# Reading the interface between a minibinder and YabP

The target is sporulation protein YabP from Lachnospiraceae, possibly one domain of it: MQHRFVLEKRSRGQVSGVKDVRSFDEKVILLATEEGQITIKGEGLHVNLLDLEKGEVELSGKVDSVVYGERKGSGRKNESLMKRLFQ

The starting design is a 76-residue minibinder: MVRIEIYDEDGELESIWEFSYDILVGNILFKIKDKKLSYKGTIYENGKEVYVEKENVKDGDIVDIKDFKFKIKFLN

Backbone model:
């Protein structure tokens, strides 16, 4: 699916094209997307919705930064946890 | 708030989830109530849909879902 990231008021984020959720907590959310890995840093981060069948994640909290990284695709251990669980 | 550390068959840490709310991850619904976790849903194992569920998972518990170990910690 097509990747989009929409951030409103630095406090509400809607992300599409999400392939996997690598990890999340109140300070860091790591997502693998069609356009690479996203590192979202902030405070009080909350994953409101995580629908990986649709590839959608909704988050809230105070967002400090959103950084795209290189597409991860090397090594056997880099396959999606969600793919290994649900496929 | 619950923290789930997810380990693969080799004992390597794959993922860390921290949340204080009910969340649907894939086809599994995780619910939190009174410092206990429950989950219900399905996974795919060898191309077949397999039902998984557990209730009253508490701090320090380790649950197996497919070939992964989910270590449960409740945070204050």
């Amino acid at each position: 699916m097509q990747h989009r990231f929409v951030l409103e008021k630095r406090s509400r984020g809607q992300v599409s094209g999400v392939k996997d959720v690598r990890s999340f907590d109140e300070k860091v959310i790591l997502l693998a997307t069609e356009e690479g890995q996203i590192t979202i840093k902030g405070e009080g981060l909350h994953v409101n919705l995580l629908d990986l069948e649709k590839g959608e994640v909704e988050l809230s909290g105070k967002v400090d930064s959103v950084v795209y990284g290189e597409r991860k695709g090397s090594g056997r251990k880099n396959e999606s946890l969600m793919k290994r669980l649900f496929q | 708030m619950v923290r789930i550390e997810i380990y693969d068959e080799d004992g390597e840490l794959e993922s860390i989830w921290e949340f204080s709310y009910d969340i649907l991850v894939g086809n599994i619904l995780f619910k939190i109530k009174d410092k206990k976790l429950s989950y219900k849903g399905t996974i795919y194992e060898n191309g077949k849909e397999v039902y998984v569920e557990k209730e009253n998972v508490k701090d320090g518990d380790i649950v197996d879902i497919k070939d992964f170990k989910f270590k449960i910690k409740f945070l204050n």

The site includes two target strands, D20–D25 and H46–L50, and a helix near the C terminus bearing L81, M82, R84, L85 and F86. Every structure and binding effect here comes from a model's predictions, and none has been measured.

The starting design is the first running best. The model cannot place it reliably on YabP, so its residues have no contacts to report.

## The binder's second strand and its surroundings

Mutant 1 is W17→Q + E18→M in the binder's second strand, with V25→I + I43→M in the third and fifth. It is predicted to bind more weakly than the start. Its position is also uncertain, so contacts offer no explanation.

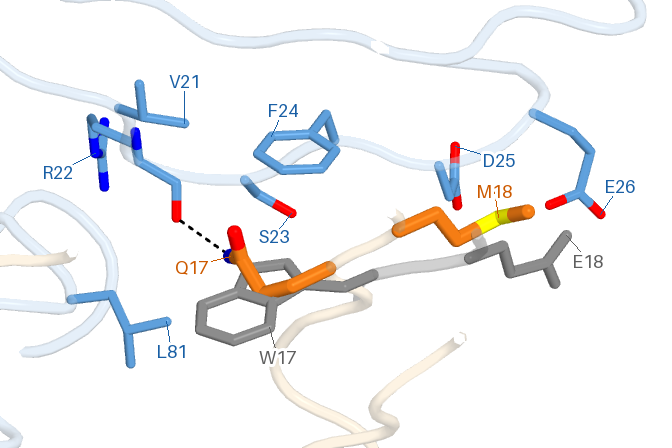
W17→Q + E18→M near target V21–E26, with old side chains gray, new ones orange and target residues blue. Only one of the repeated predictions is pictured each time, with dashes for its possible hydrogen bonds; the text follows the consensus of the predictions, so the two can differ.

Mutant 2 combines E14→Y + Y44→E + I65→T, on the second, fifth and seventh strands. Predicted binding is weaker, again without a dependable placement, and the start is kept.

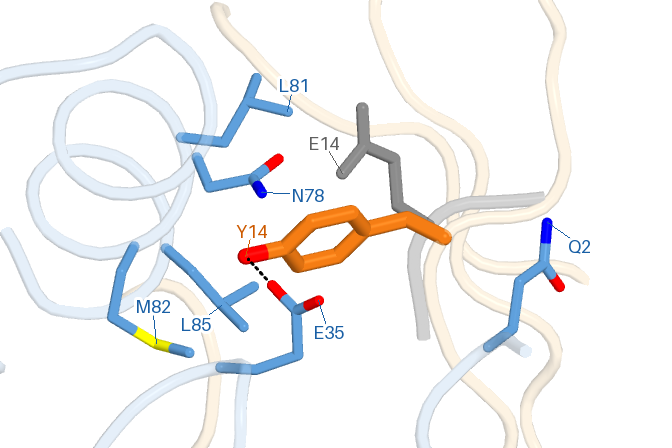
E14→Y near target L81, M82 and L85, with the old binder laid onto the new pose.

Mutant 3 carries E18→F + Y44→M in strands, plus K66→W in a loop. It is less likely to bind, by the model. Trading these charged and polar groups for hydrophobic ones yields no defined complex.

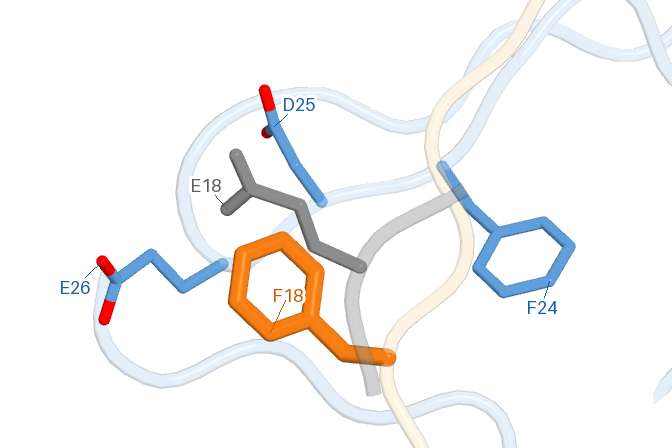
E18→F beside target F24, D25 and E26.

Mutant 4 makes L13→E + S15→L in the second strand, L24→F in the third, and K66→N. It is predicted to bind more tightly and becomes the running best.

The model now settles on an interface. Binder L15 rests against target R22 and L81, and binder E13 also meets L81. Binder N66 hydrogen-bonds to the backbone of target R84 and L85, while binder F24 only grazes target L50. Leucine plausibly covers the nonpolar surface between target strand and helix better than serine, though no replacement is tested alone.

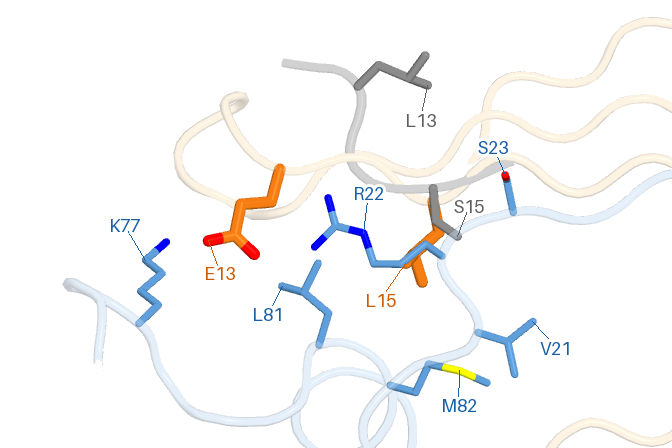
S15→L + L13→E with target R22, K77, L81 and M82.

## Around target H46 and V47

Mutant 5 is Y21→H + N66→F + F70→V. Binder Y21 lies against target H46 and hydrogen-bonds to the V47 backbone, while binder N66 and F70 both contact target L85. Predicted binding is much weaker, and the placement becomes uncertain. Phenylalanine cannot make asparagine's side-chain hydrogen bonds and valine has less reach than phenylalanine, so the hold on the helix may suffer.

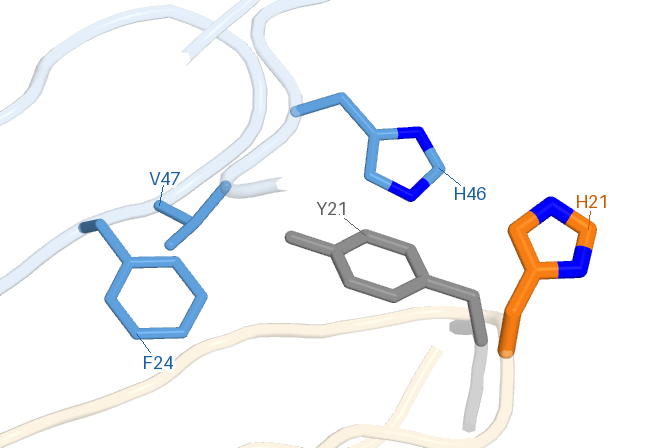
Y21→H near target F24, H46 and V47, with the mutant laid onto the earlier design's pose.

Mutant 6 brings F19→M + Y21→K + V63→I. Binder F19 touches target F24, binder Y21 meets target H46 and V47, and binder V63 has no lasting partner. The combination is predicted to be helpful and is carried forward.

Binder M19 reaches both target F24 and H46, perhaps because it is more flexible. Binder K21 stays against H46 without the hydrogen bond to V47, and binder I63 still makes no steady contact. Elsewhere, binder L15 gains target M82, binder W17 gains target V21, and the backbone of binder D22 bonds to H46. These gains may outweigh the losses, which include binder E9's salt bridge to target R84 and the contacts of binder W17 and Y44 with target F86.

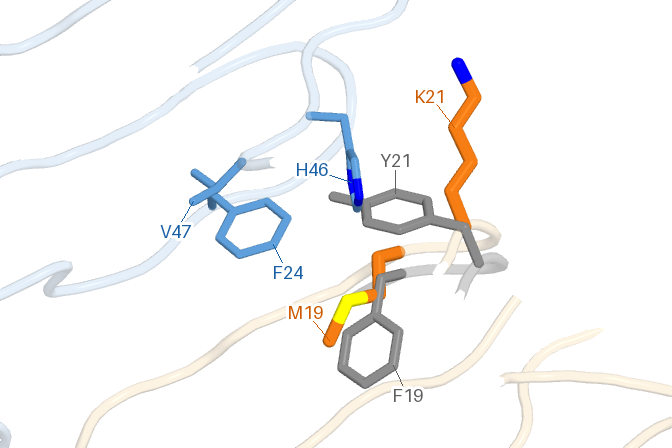
Y21→K + F19→M with target F24, H46 and V47.

Mutant 7 is I23→F + L29→I + Y51→E. Only binder I23 has steady target partners, F24 and V47. This mutant is far less likely to bind, by the model, and no longer docks reliably. A ring may crowd the space that isoleucine fills, although the other replacements could disturb the binder's own fold.

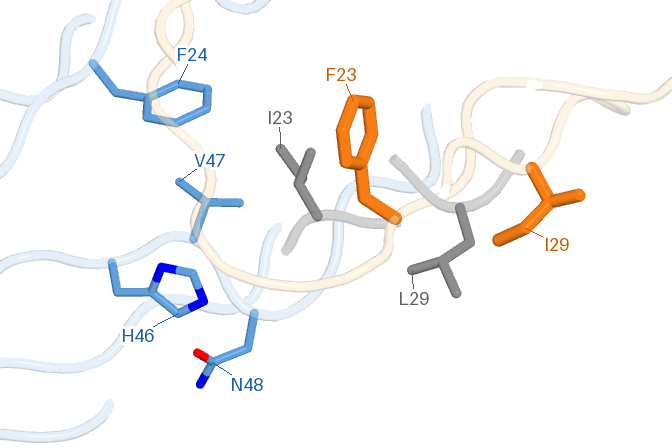
I23→F + L29→I, shown with target F24, H46, V47 and N48.

## Along target D20–D25

In mutant 8, the replacements are L15→K + I16→T + I28→P. Binder L15 sits among target D20, R22, L81 and M82, binder I16 pairs its backbone with target R22 and F24, and binder I28 touches target F86. The set is predicted to be very harmful, and no clear complex remains. Lysine would put a charge against nonpolar residues and beside an arginine, while proline could break the binder's fourth strand.

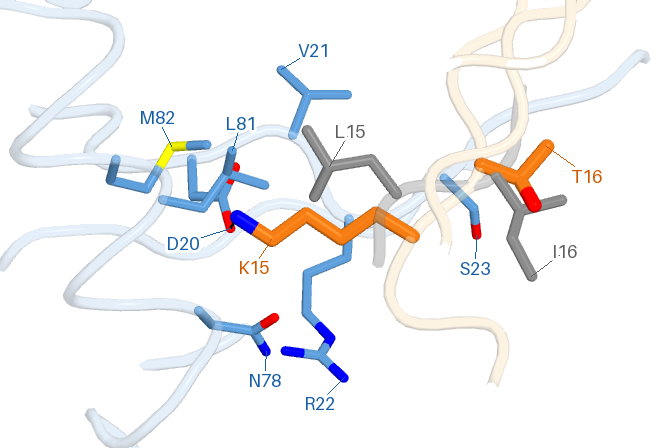
L15→K + I16→T near target D20, R22, L81 and M82.

Mutant 9 makes E14→D + I16→L + E18→Q. Binder E14 brushes target R22, binder I16 pairs with target R22 and F24, and binder E18 pairs with F24 while lying near the like charge of target D25. Predicted binding is weaker, so mutant 6 stays the running best.

Binder Q18 keeps its backbone bond and removes the repulsion. However, binder D14 loses contact and binder L16 no longer bonds to R22. Binder W17 and M19 also lose target V21 and H46, respectively. Looser strand pairing probably costs more than is gained by new contacts with target L50 and L85.

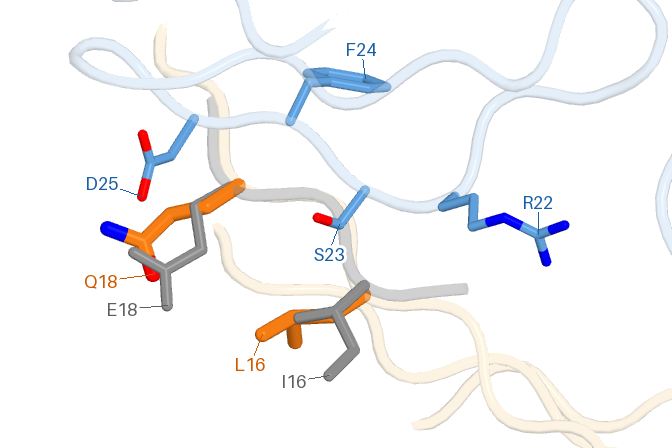
E18→Q + I16→L along target R22–D25.

Mutant 10 is E12→P + W17→F + F24→P. Binder E12 skims target R76. Binder W17 hydrogen-bonds to the backbone of target V21 and lies against V21, S23, F24 and M82, while binder F24 pairs with target N48 and L50. The mutant is predicted to bind far more weakly, with no trustworthy placement. Phenylalanine lacks tryptophan's ring NH and proline lacks a backbone NH, so attachment to both target strands may be weakened.

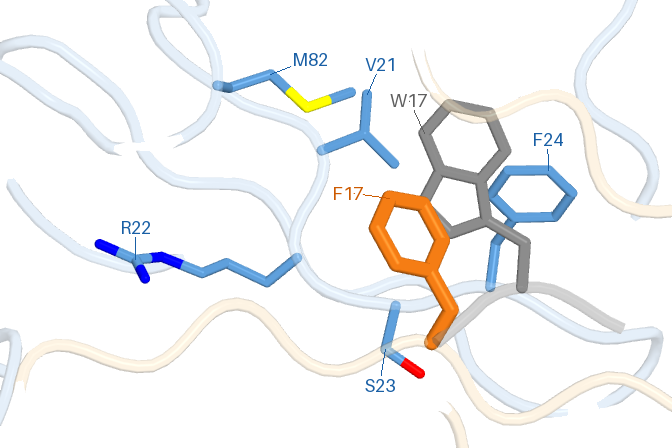
W17→F with target V21–F24 and M82.

## Between the target's strands and helix

Mutant 11 combines E12→W + K21→Q + F68→Y + F70→I. Binder E12 grazes target R76 and binder K21 meets target H46. Binder F68 covers target L81, R84 and L85, with binder F70 also on L85. Predicted binding is much weaker, and the model loses the interface. An added hydroxyl and a missing ring may spoil the fit against the helix, but the effects cannot be separated.

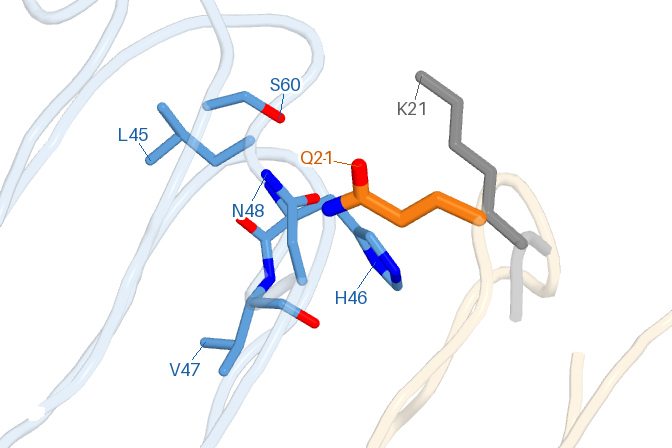
K21→Q near target H46, V47 and N48, with the mutant laid onto the earlier design's pose.

Mutant 12 carries E12→T + L15→P + F24→D + N66→G. Besides the light contact of binder E12, this alters binder L15 between target strand and helix, binder F24 against target L49, and binder N66, which bonds to the backbone of target L85. It is much less likely to bind, by the model, and its position is unresolved. Proline in a pairing strand and aspartate beside a leucine are both plausible causes.

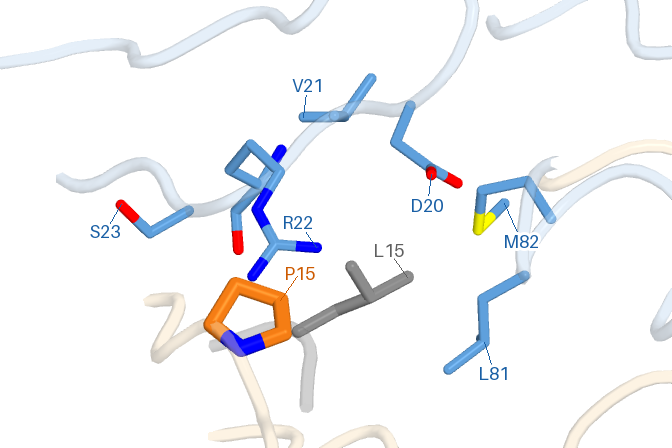
L15→P near target D20–S23, L81 and M82, with the mutant laid onto the earlier design's pose.

## Around target F86

Mutant 13 is M1→K + I32→V + I43→V. Binder M1 touches target E26, binder I32 has no steady partner, and binder I43 rests on target F86. Predicted binding is stronger, making this the running best.

Binder K1 and V32 have no steady target contacts, while binder V43 still meets F86. Binder F30 now joins it, binder Y44 regains its backbone bond to F86, and binder V25 reaches target L50. The smaller valine may let F86 settle in more closely, although the credit belongs to the set.

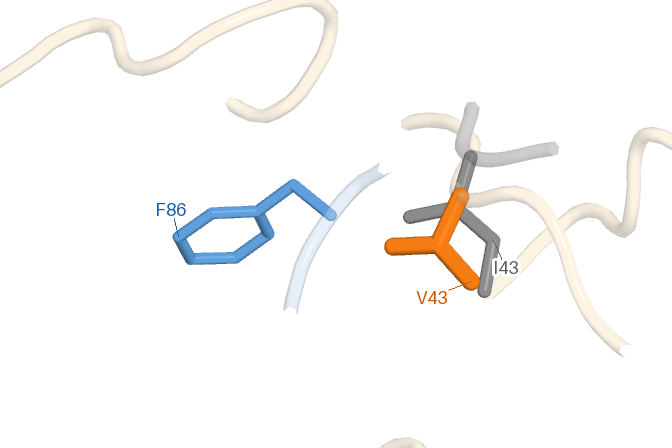
I43→V beside target F86.

Mutant 14 makes K21→Y + V25→F + V43→M + Y44→H. Binder K21 contacts target H46, and binder V25 contacts target L50 and F86. Binder V43 and Y44 also meet F86, with Y44 extending to target Q87. The replacements are predicted to be very harmful, and the complex becomes ill-defined. Since tyrosine at binder position 21 is accommodated in mutant 4, crowding around F86 seems the likelier reason.

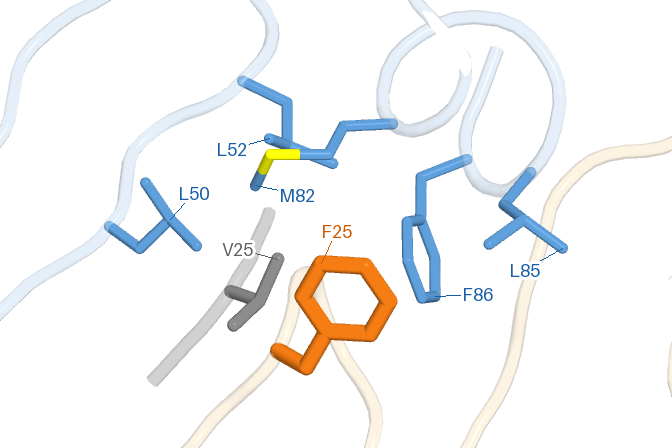
V25→F with target L50, L52, M82, L85 and F86.

## Along target R76–L85

Mutant 15 is E13→Y + W17→F + E18→F + I65→V. Binder E13 forms a salt bridge with target R84 and touches R76, K77 and L81. Binder W17 and E18 line the target's V21–D25 stretch, and binder I65 meets target L85. It is predicted to bind much more weakly and has no reliable placement. Removing the charge at position 13 and tryptophan's hydrogen bond could both contribute.

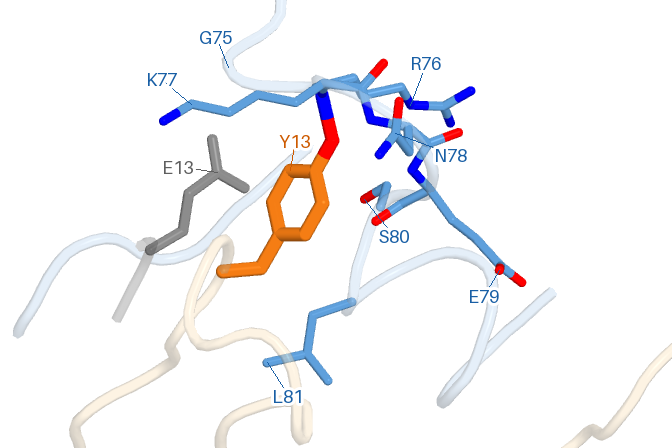
E13→Y beside target G75–L81.

Mutant 16 combines D10→S + E14→I + F68→M. Binder D10 forms a salt bridge with target K77, the backbone of binder E14 bonds to target R22, and binder F68 covers target L81, R84 and L85. Predicted binding is far weaker, so mutant 13 is retained.

Binder S10 loses the salt bridge, binder I14 only brushes target R22 and L81, and binder M68 no longer reaches L85. Binder I6 gains target L81 as binder E13 loses it, and binder F30 and Y44 lose contacts with target F86. Together, these changes suggest a looser grip on the helix and the loop before it.

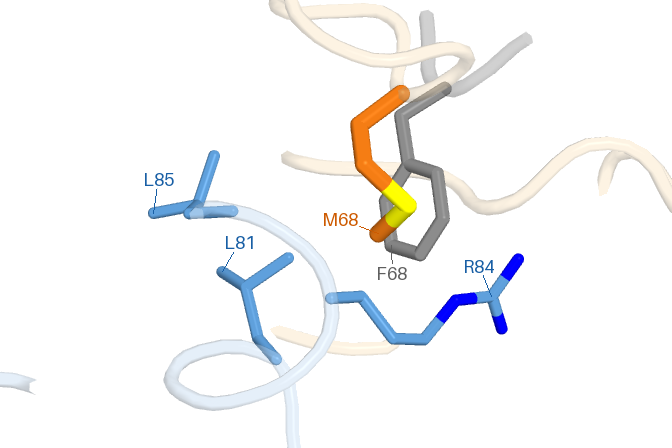
F68→M against target L81, R84 and L85.

## What YabP asks of a binder

The best design overall is mutant 13, which accumulates the replacements of mutants 4, 6 and 13. It has a confidently modelled interface and is predicted to bind far more tightly than the start: KVRIEIYDEDGEEELIWEMSKDIFVGNILFKVKDKKLSYKGTVYENGKEVYVEKENVKDGDIIDINDFKFKIKFLN

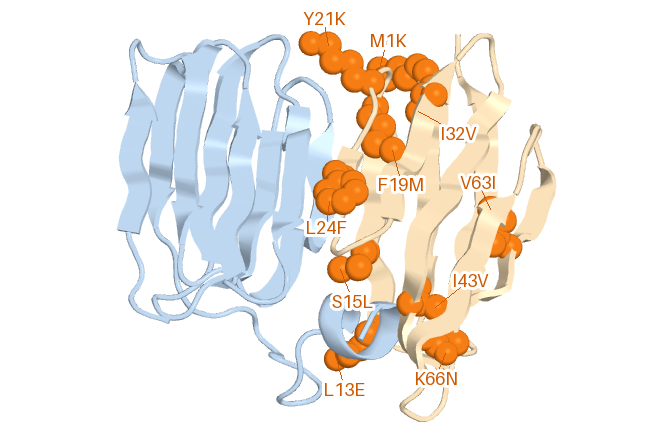
The whole final complex, with the target pale blue, the binder pale orange and side chains that differ from the start as orange spheres.

Every mutant changes several residues, so preferences at single positions are inferences. The predictions favor backbone pairing with both target strands: binder I16 and E18 along target R22–F24, and binder F24 and G26 along target N48–L50. Nonpolar side chains support this pairing, with leucine at binder position 15, tryptophan at 17, methionine at 19, isoleucine at 23 and phenylalanine at 24.

Against the helix, they favor phenylalanines at binder positions 68 and 70, isoleucine at 65, and a hydrogen-bonding asparagine at 66. Target F86 is suited by compact valines at binder positions 25 and 43, alongside I28, F30 and Y44. Acidic binder residues at 8, 9, 10 and 13 complement target K77 and R84.

The predictions argue against prolines in the binder's strands, charges at its nonpolar contacts, bulkier residues at its positions 23, 25 and 43, and the loss of W17 or of the acidic side chains facing target K77 and R84.